# Antibody edits at an arginine-bearing loop of colicin E3

An arginine on a loop of the bacterial toxin colicin E3 reaches into the light chain of the starting antibody Fv, meeting both hydrophobic side chains and an acid.

Target sequence: MTYIPPPATLAAFPRAVPAKRKTRVSGGGLLKRWKDDEFIYEWDTLHGKVEKYSKKGKHLGEFDPDTGKQTKQADSSRSIEP

Starting design: VH: QVQLVQSGAEVKKPGSSVKVSCKASGGTFSDYIISWVRQAPGQGLEWMGWIFPGDSDTNYAQKFQGRVIITADESSNTAYMELNSLKSEDTAVYYCAKHPYDDDDDDTSSTHRALEIWGQGTMVTVSS VL: DIVLTQTPLSLPVSLGDQASISCRSSQSSLNELLRKDLHWYLQKPGQSPKLLIYKISNRESGVPDRFSGSGSGTDFTLKISRVEAEDLGVYFCSQMVGAGFHTFGAGTKLELK

A model of the two together, with the target as the first chain:
């Protein structure tokens, strides 16, 4: 299991719509991104989950895109460009 | 000051297809979300689908799934809506419209999903 | 299947009147955050729709302050404090129903008596 492609939409996060990608991956390219009015979401191609960030780019955890269940805790060392 | 300019009116026969263009000027086209909305004569507005040109992601209203194809060409800043298997009920004005630019500011107005800029509309008449 | 019900469908007025247009969302279909993505458009005769109010009560740039939006839950209202000739046309409410999908009310025609 080396690559899980992103969905077009996030069922558990119905206000999220596609947004300009900014986060680089090793090997090139940029991660799929969505935003709503509160959060930024980026695709985790390894686990098929969504990483959730504050509007300031601080990591808030990993979540299942279909159920919204949190699958990993927030990691204060992780941030993205908002 | 974004502008959306659509292709001209078309007359089509039942069973054929139509492809309407929507050329954008201003802003960064790959960052737009472009929706297509139609309006039958004397009727209300009906949302059809959207495209995010940056990723070519699309989403279609259930009613149009299988008949509508929305595409974009970044080199020409143009979105397209193709509707297949036309029926007389498809006679309408077809609009493209832009959602807010979704980049880098904390302004709550930048996160709303209203259709802020509309094209002039393209009349498609389906008659035998 | 979210339905927006606008009332009245036709609203005859005299210039200078106050006008009030209602939009009611079907009660069971949206979470609270999606309900707040309720917007108002004006379509003047022969023109494309134009955004007036976004997210219940925020006026789009260039929209006069005689337009105001309000509401909560499933009931929303657009008010025009003093109708002017350029305000005549059809008003639509719309609501986001997830993932960039929108639904529209049937419209309210604001017209002279």
């Amino acid at each position: 299991m080396t690559y899980i492609p992103p969905p077009a939409t996030l069922a558990a996060f119905p206000r999220a719509v596609p947004a300009k990608r900014k986060t680089r991956v090793s090997g090139g390219g940029l991660l799929k991104r969505w935003k709503d009015d509160e959060f930024i979401y980026e695709w985790d191609t390894l686990h098929g989950k969504v990483e959730k960030y504050s509007k300031k780019g601080k990591h808030l955890g990993e979540f299942d895109p279909d159920t919204g269940k949190q699958t990993k805790q927030a990691d204060s060392s992780r941030s993205i460009e908002p | 000051q974004v502008q959306l300019v659509q292709s001209g009116a078309e007359v089509k026969k039942p069973g054929s297809s139509v492809k309407v263009s929507c050329k954008a000027s201003g802003g960064t086209f790959s960052d737009y979300i472009i929706s297509w909305v139609r309006q039958a004569p004397g009727q209300g507005l009906e949302w059809m689908g959207w495209i995010f040109p940056g990723d070519s992601d699309t989403n279609y209203a259930q009613k149009f799934q299988g008949r509508v194809i929305i595409t974009a060409d970044e080199s020409s800043n143009t979105a397209y809506m193709e509707l297949n298997s036309l029926k007389s009920e498809d006679t309408a004005v077809y609009y493209c419209a832009k959602h807010p630019y979704d980049d880098d500011d904390d302004d709550t107005s930048s996160t709303h999903r209203a259709l802020e800029i509309w094209g002039q509309g393209t009349m498609v008449t389906v008659s035998s | 299947d979210i339905v927006l019900t606008q009332t009245p469908l036709s609203l005859p007025v005299s210039l200078g009147d106050q006008a009030s247009i209602s939009c009611r969302s079907s009660q069971s279909s949206l979470n609270e955050l999606l309900r707040k993505d309720l917007h108002w458009y004006l379509q003047k005769p022969g023109q494309s729709p134009k955004l007036l109010i976004y997210k219940i009560s925020n006026r789009e740039s260039g929209v006069p302050d005689r337009f105001s939006g309000s509401g909560s839950g499933t009931d929303f209202t657009l008010k025009i404090s003093r109708v002017e000739a350029e305000d005549l046309g059809v008003y639509f409410c719309s609501q986001m129903v997830g993932a960039g999908f929108h639904t529209f009310g049937a419209g309210t025609k604001l017209e002279l008596k």

Numbering runs sequentially along each chain. Binder residues are marked VH or VL, and the rest belong to the target. All structures and effects come from comparing computer predictions, with nothing measured.

The arginine is R15. VH covers the neighbouring stretch from V17 to K20 and pairs acids with R21, K22 and K32, while both chains approach the target's acidic D37. Each mutant is compared with the template, the best design so far.

## VL K55R

Predicted binding is essentially unchanged by VL K55R. This CDR-L2 lysine forms a salt bridge with target D37 but also sits near the like charge of R15. Arginine makes no lasting contact, so losing an attraction and a repulsion together may cancel out. The template keeps lysine.

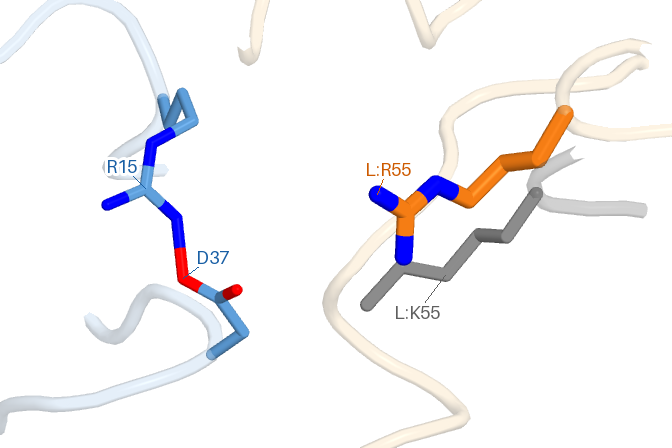
VL K55R near target R15 and D37, with the old side chain gray, the new one orange and target residues blue. Here and below, any dashes link polar atoms that lie close in one sampled model; the description keeps to bonds found in a majority of the models.

## VL D37E

With VL D37E, the modelled interaction is about as strong as before. The longer CDR-L1 acid keeps the salt bridge to R15, suggesting that either length serves. Elsewhere, VH R113 loses its hydrogen bond to the K35 backbone, VL L34 leaves R15, and VL K55 releases target D37, at no evident net cost. Aspartate stays.

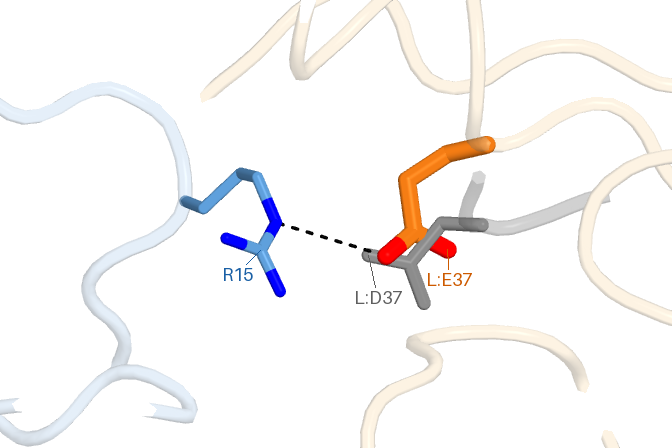
VL D37E beside target R15.

## VH I33V / VL L33K

VH I33V/VL L33K is predicted to weaken binding sharply. In the template, the CDR-H1 isoleucine rests on V17 and the CDR-L1 leucine on R15. The mutant cannot be placed reliably. Valine may cover V17 less well, and lysine may repel R15, but their effects cannot be separated. Both are dropped.

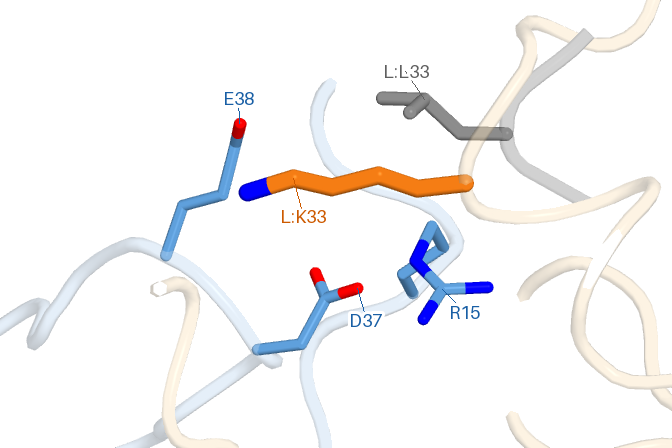
VL L33K laid onto the earlier design's pose, with target R15, D37 and E38.

## VL G98H/A99V

VL G98H/A99V is expected to reduce affinity. In CDR-L3, the glycine only grazes P14, while the alanine lies against T9 and shares a backbone hydrogen bond with P14. The mutant's binding geometry is uncertain. Either larger side chain could crowd this close approach, and neither is kept.

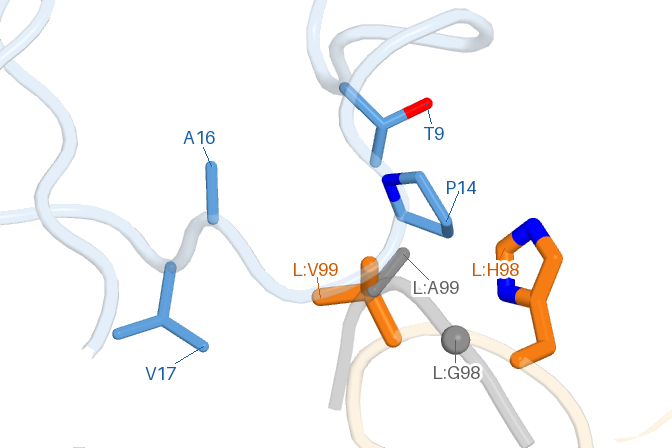
VL G98H/A99V near target T9, P14, A16 and V17.

## VH D55N

The modelled interaction gets weaker with VH D55N. This CDR-H2 aspartate forms salt bridges with R21 and K32, and the mutant has no dependable pose. Asparagine is similar in size but neutral, so the missing charge is the likely cause. The acid remains.

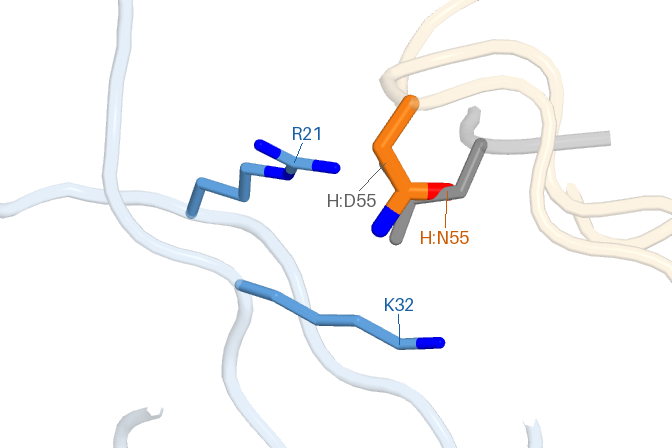
VH D55N beside target R21 and K32.

## VH T111F / VL L34A

Predicted binding is stronger for VH T111F/VL L34A. In CDR-H3, threonine touches target D37, whereas phenylalanine spreads across both D36 and D37. In CDR-L1, shortening leucine to alanine gives up P14 but retains R15. Broader coverage by the ring, extra room near R15, or both could account for the gain. The pair enters the template.

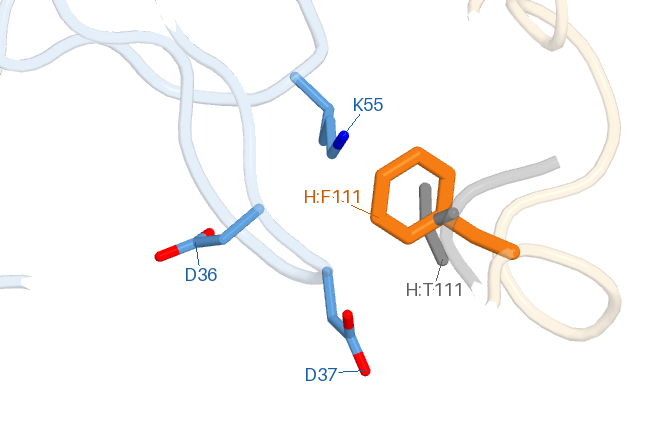
VH T111F with target D36, D37 and K55.

## VH F52V / VL A99S

A large drop in affinity is expected from VH F52V/VL A99S. The CDR-H2 phenylalanine lies on P18 and A19, a surface that valine would probably cover poorly. Serine adds a polar group where alanine meets T9 and P14. With no trustworthy model of the complex, either explanation is tentative, and the template stands.

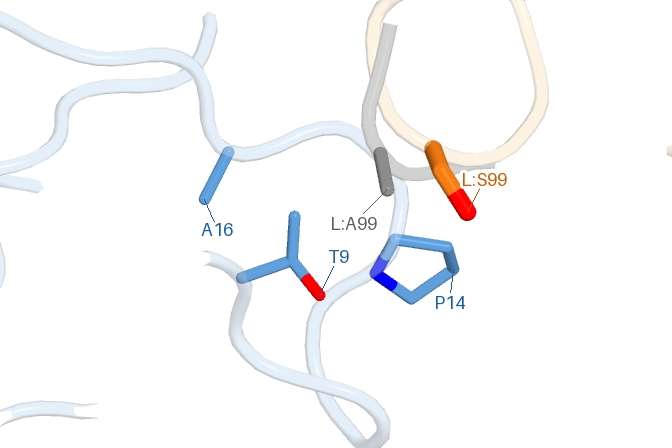
VL A99S near target T9, P14 and A16.

## VH D55V / VL L33R

VH D55V/VL L33R makes the modelled interaction much weaker. In the current template, VL L33 touches R15, target D37 and E38, and its backbone hydrogen-bonds to R15. Arginine might suit those acids but would also bring positive charge near R15, while valine cannot replace the VH D55 salt bridges. The mutant's placement is unresolved, and the pair is discarded.

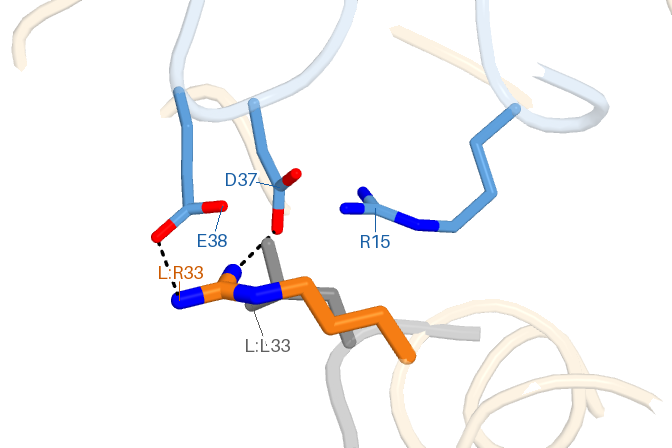
VL L33R among target R15, D37 and E38.

## VH D55P / VL L33M

For VH D55P/VL L33M, predicted binding is weaker. Proline rests against R21, but the salt bridges to R21 and K32 are gone. Methionine preserves the backbone hydrogen bond to R15 and the contacts with target D37 and E38, though it no longer packs against R15. VH D57 gains contact with P18. The lost charge is a plausible cause, as with D55N, but methionine may contribute. Neither edit is retained.

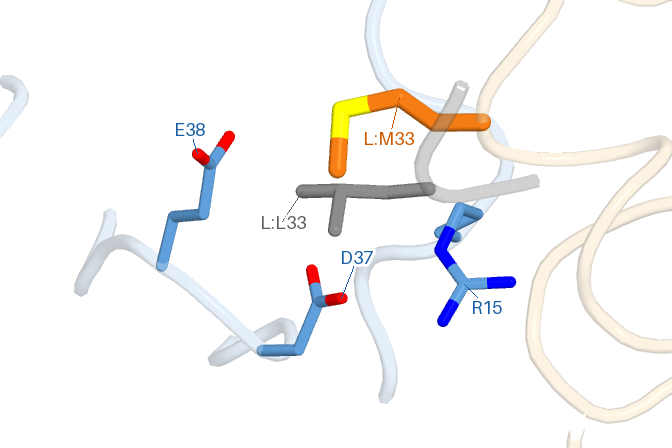
VL L33M with target R15, D37 and E38.

## VH D55W / VL A99Y

VH D55W/VL A99Y is expected to reduce affinity greatly. Tryptophan removes the acid facing R21 and K32, and tyrosine puts a large ring where alanine fits against T9 and P14. No convincing pose emerges, so lost charge and crowding are only possible explanations. The template is unchanged.

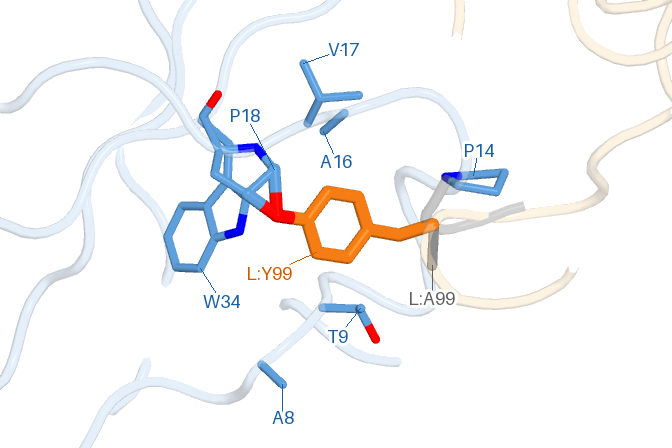
VL A99Y surrounded by target residues including T9, P14, P18 and W34.

## VH R113L / VL M96F

The modelled interaction gets much stronger with VH R113L/VL M96F. In CDR-H3, leucine keeps arginine's contact with V17, offering an uncharged partner to a hydrophobic residue. In CDR-L3, phenylalanine lies against R15 as methionine did and adds a backbone hydrogen bond to it. An aromatic face also suits arginine's flat, charged end.

Around them, VH D57 gains P18, VL L33 loses its packing and hydrogen bond with R15, and VL A99 leaves T9. Either edit could drive the improvement, and both are carried forward.

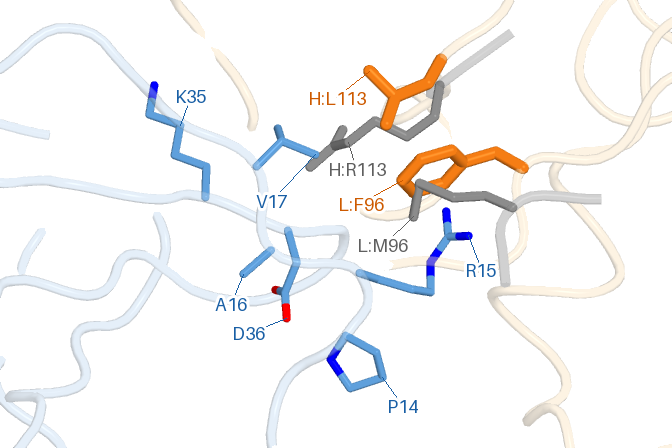
VL M96F and VH R113L with target residues including R15, V17, K35 and D36.

## VH F52Y

VH F52Y leaves expected affinity about where it was. Tyrosine preserves the ring's contact with P18 and A19 and adds a hydrogen bond to the K20 backbone. That bond may merely repay the cost of taking the hydroxyl out of water. Phenylalanine stays.

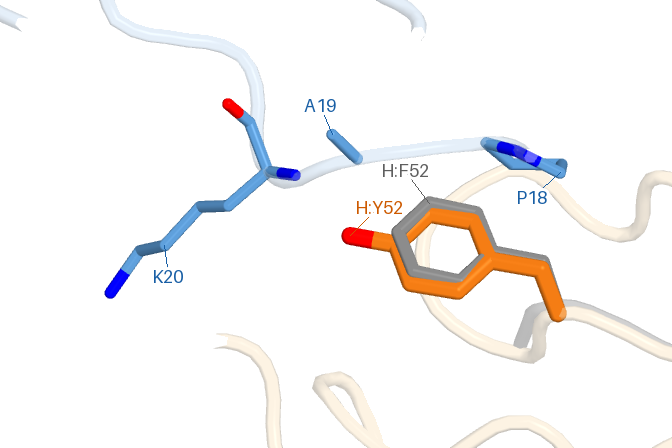
VH F52Y over target P18, A19 and K20.

## VL L33V

VL L33V is predicted to weaken binding. Leucine now lies against target D37 and E38, whereas the shorter valine touches R15 instead. Reach toward the acidic loop seems to matter, although the earlier paired edits give no sign that length alone is enough. Leucine is retained.

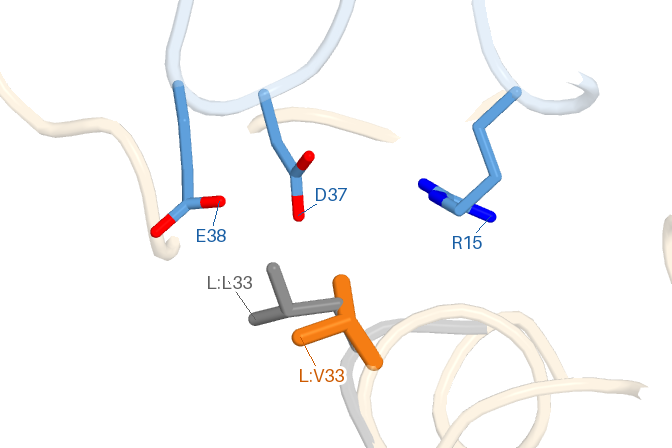
VL L33V near target R15, D37 and E38.

## VL G98S

VL G98S is expected to enhance affinity. Glycine only brushes P14 and R15, while serine settles against P14. A small side chain probably fills a gap here and may also steady CDR-L3. The earlier histidine may have been too large, though it was tested only alongside A99V. Serine joins the template.

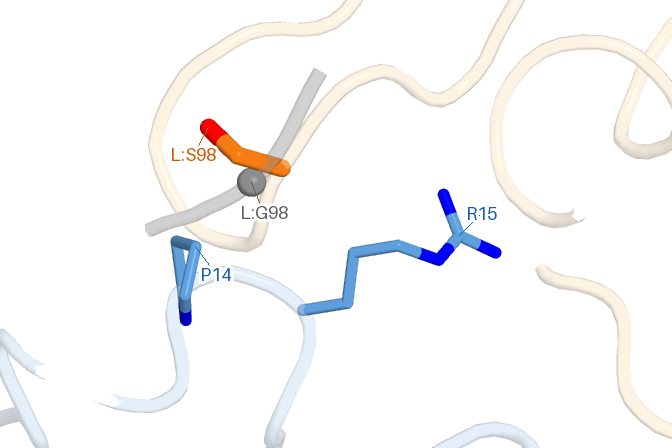
VL G98S beside target P14 and R15.

## VL D37Y

Predicted binding becomes weaker with VL D37Y. The salt bridge to R15 gives way to packing against R15 and target D37, with a hydrogen bond to the latter. VH Y101 gains A19 and K20, and VL A99 regains T9, but VL F96 loses its backbone hydrogen bond to R15. Since glutamate was tolerated, the added contacts apparently cannot make up for the missing acid. The edit is dropped.

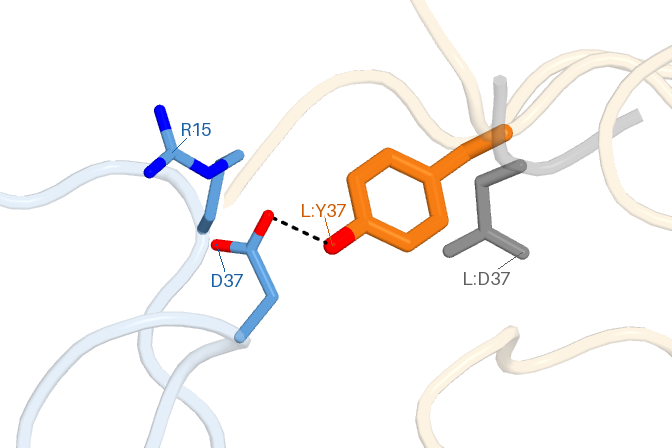
VL D37Y with target R15 and D37.

## What this target wants

The best design carries VH T111F/R113L and VL L34A/M96F/G98S. Its interface is modelled with confidence, and its predicted binding is far stronger than that of the start.

Final design: VH: QVQLVQSGAEVKKPGSSVKVSCKASGGTFSDYIISWVRQAPGQGLEWMGWIFPGDSDTNYAQKFQGRVIITADESSNTAYMELNSLKSEDTAVYYCAKHPYDDDDDDTSSFHLALEIWGQGTMVTVSS VL: DIVLTQTPLSLPVSLGDQASISCRSSQSSLNELARKDLHWYLQKPGQSPKLLIYKISNRESGVPDRFSGSGSGTDFTLKISRVEAEDLGVYFCSQFVSAGFHTFGAGTKLELK

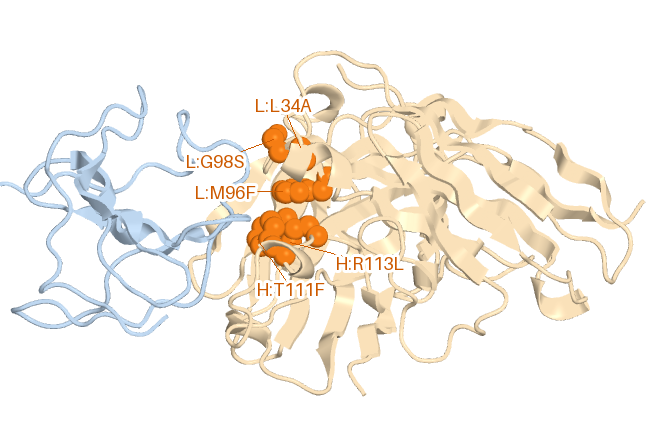
The final complex, with the target pale blue, the binder pale orange and side chains that differ from the start as orange spheres.

Around R15, the predictions favor an acid at VL 37, an aromatic ring at VL 96 and a small residue at VL 34, with backbone hydrogen bonds from VL F96 and V97. Beside P14, they favor serine at VL 98 and alanine at VL 99.

From V17 to A19, they favor hydrophobic cover from VH I33, W50, L113 and either phenylalanine or tyrosine at VH 52. VH F111 and VL L33 extend that cover over target D36 to E38. The basic R21 and K32 call for aspartate at VH 55, with VH D57 also pairing with K32. Support for the residues at VH 33, 111 and 113 and VL 34, 96 and 99 comes only from paired edits, and VH W50, VH D57 and VL V97 were never varied.

The predictions argue most directly against removing the charge at VH 55 or VL 37 and against shortening VL L33. More tentatively, they disfavor positive charge at VL 33, bulk at VL 98 or 99, and loss of the ring at VH 52.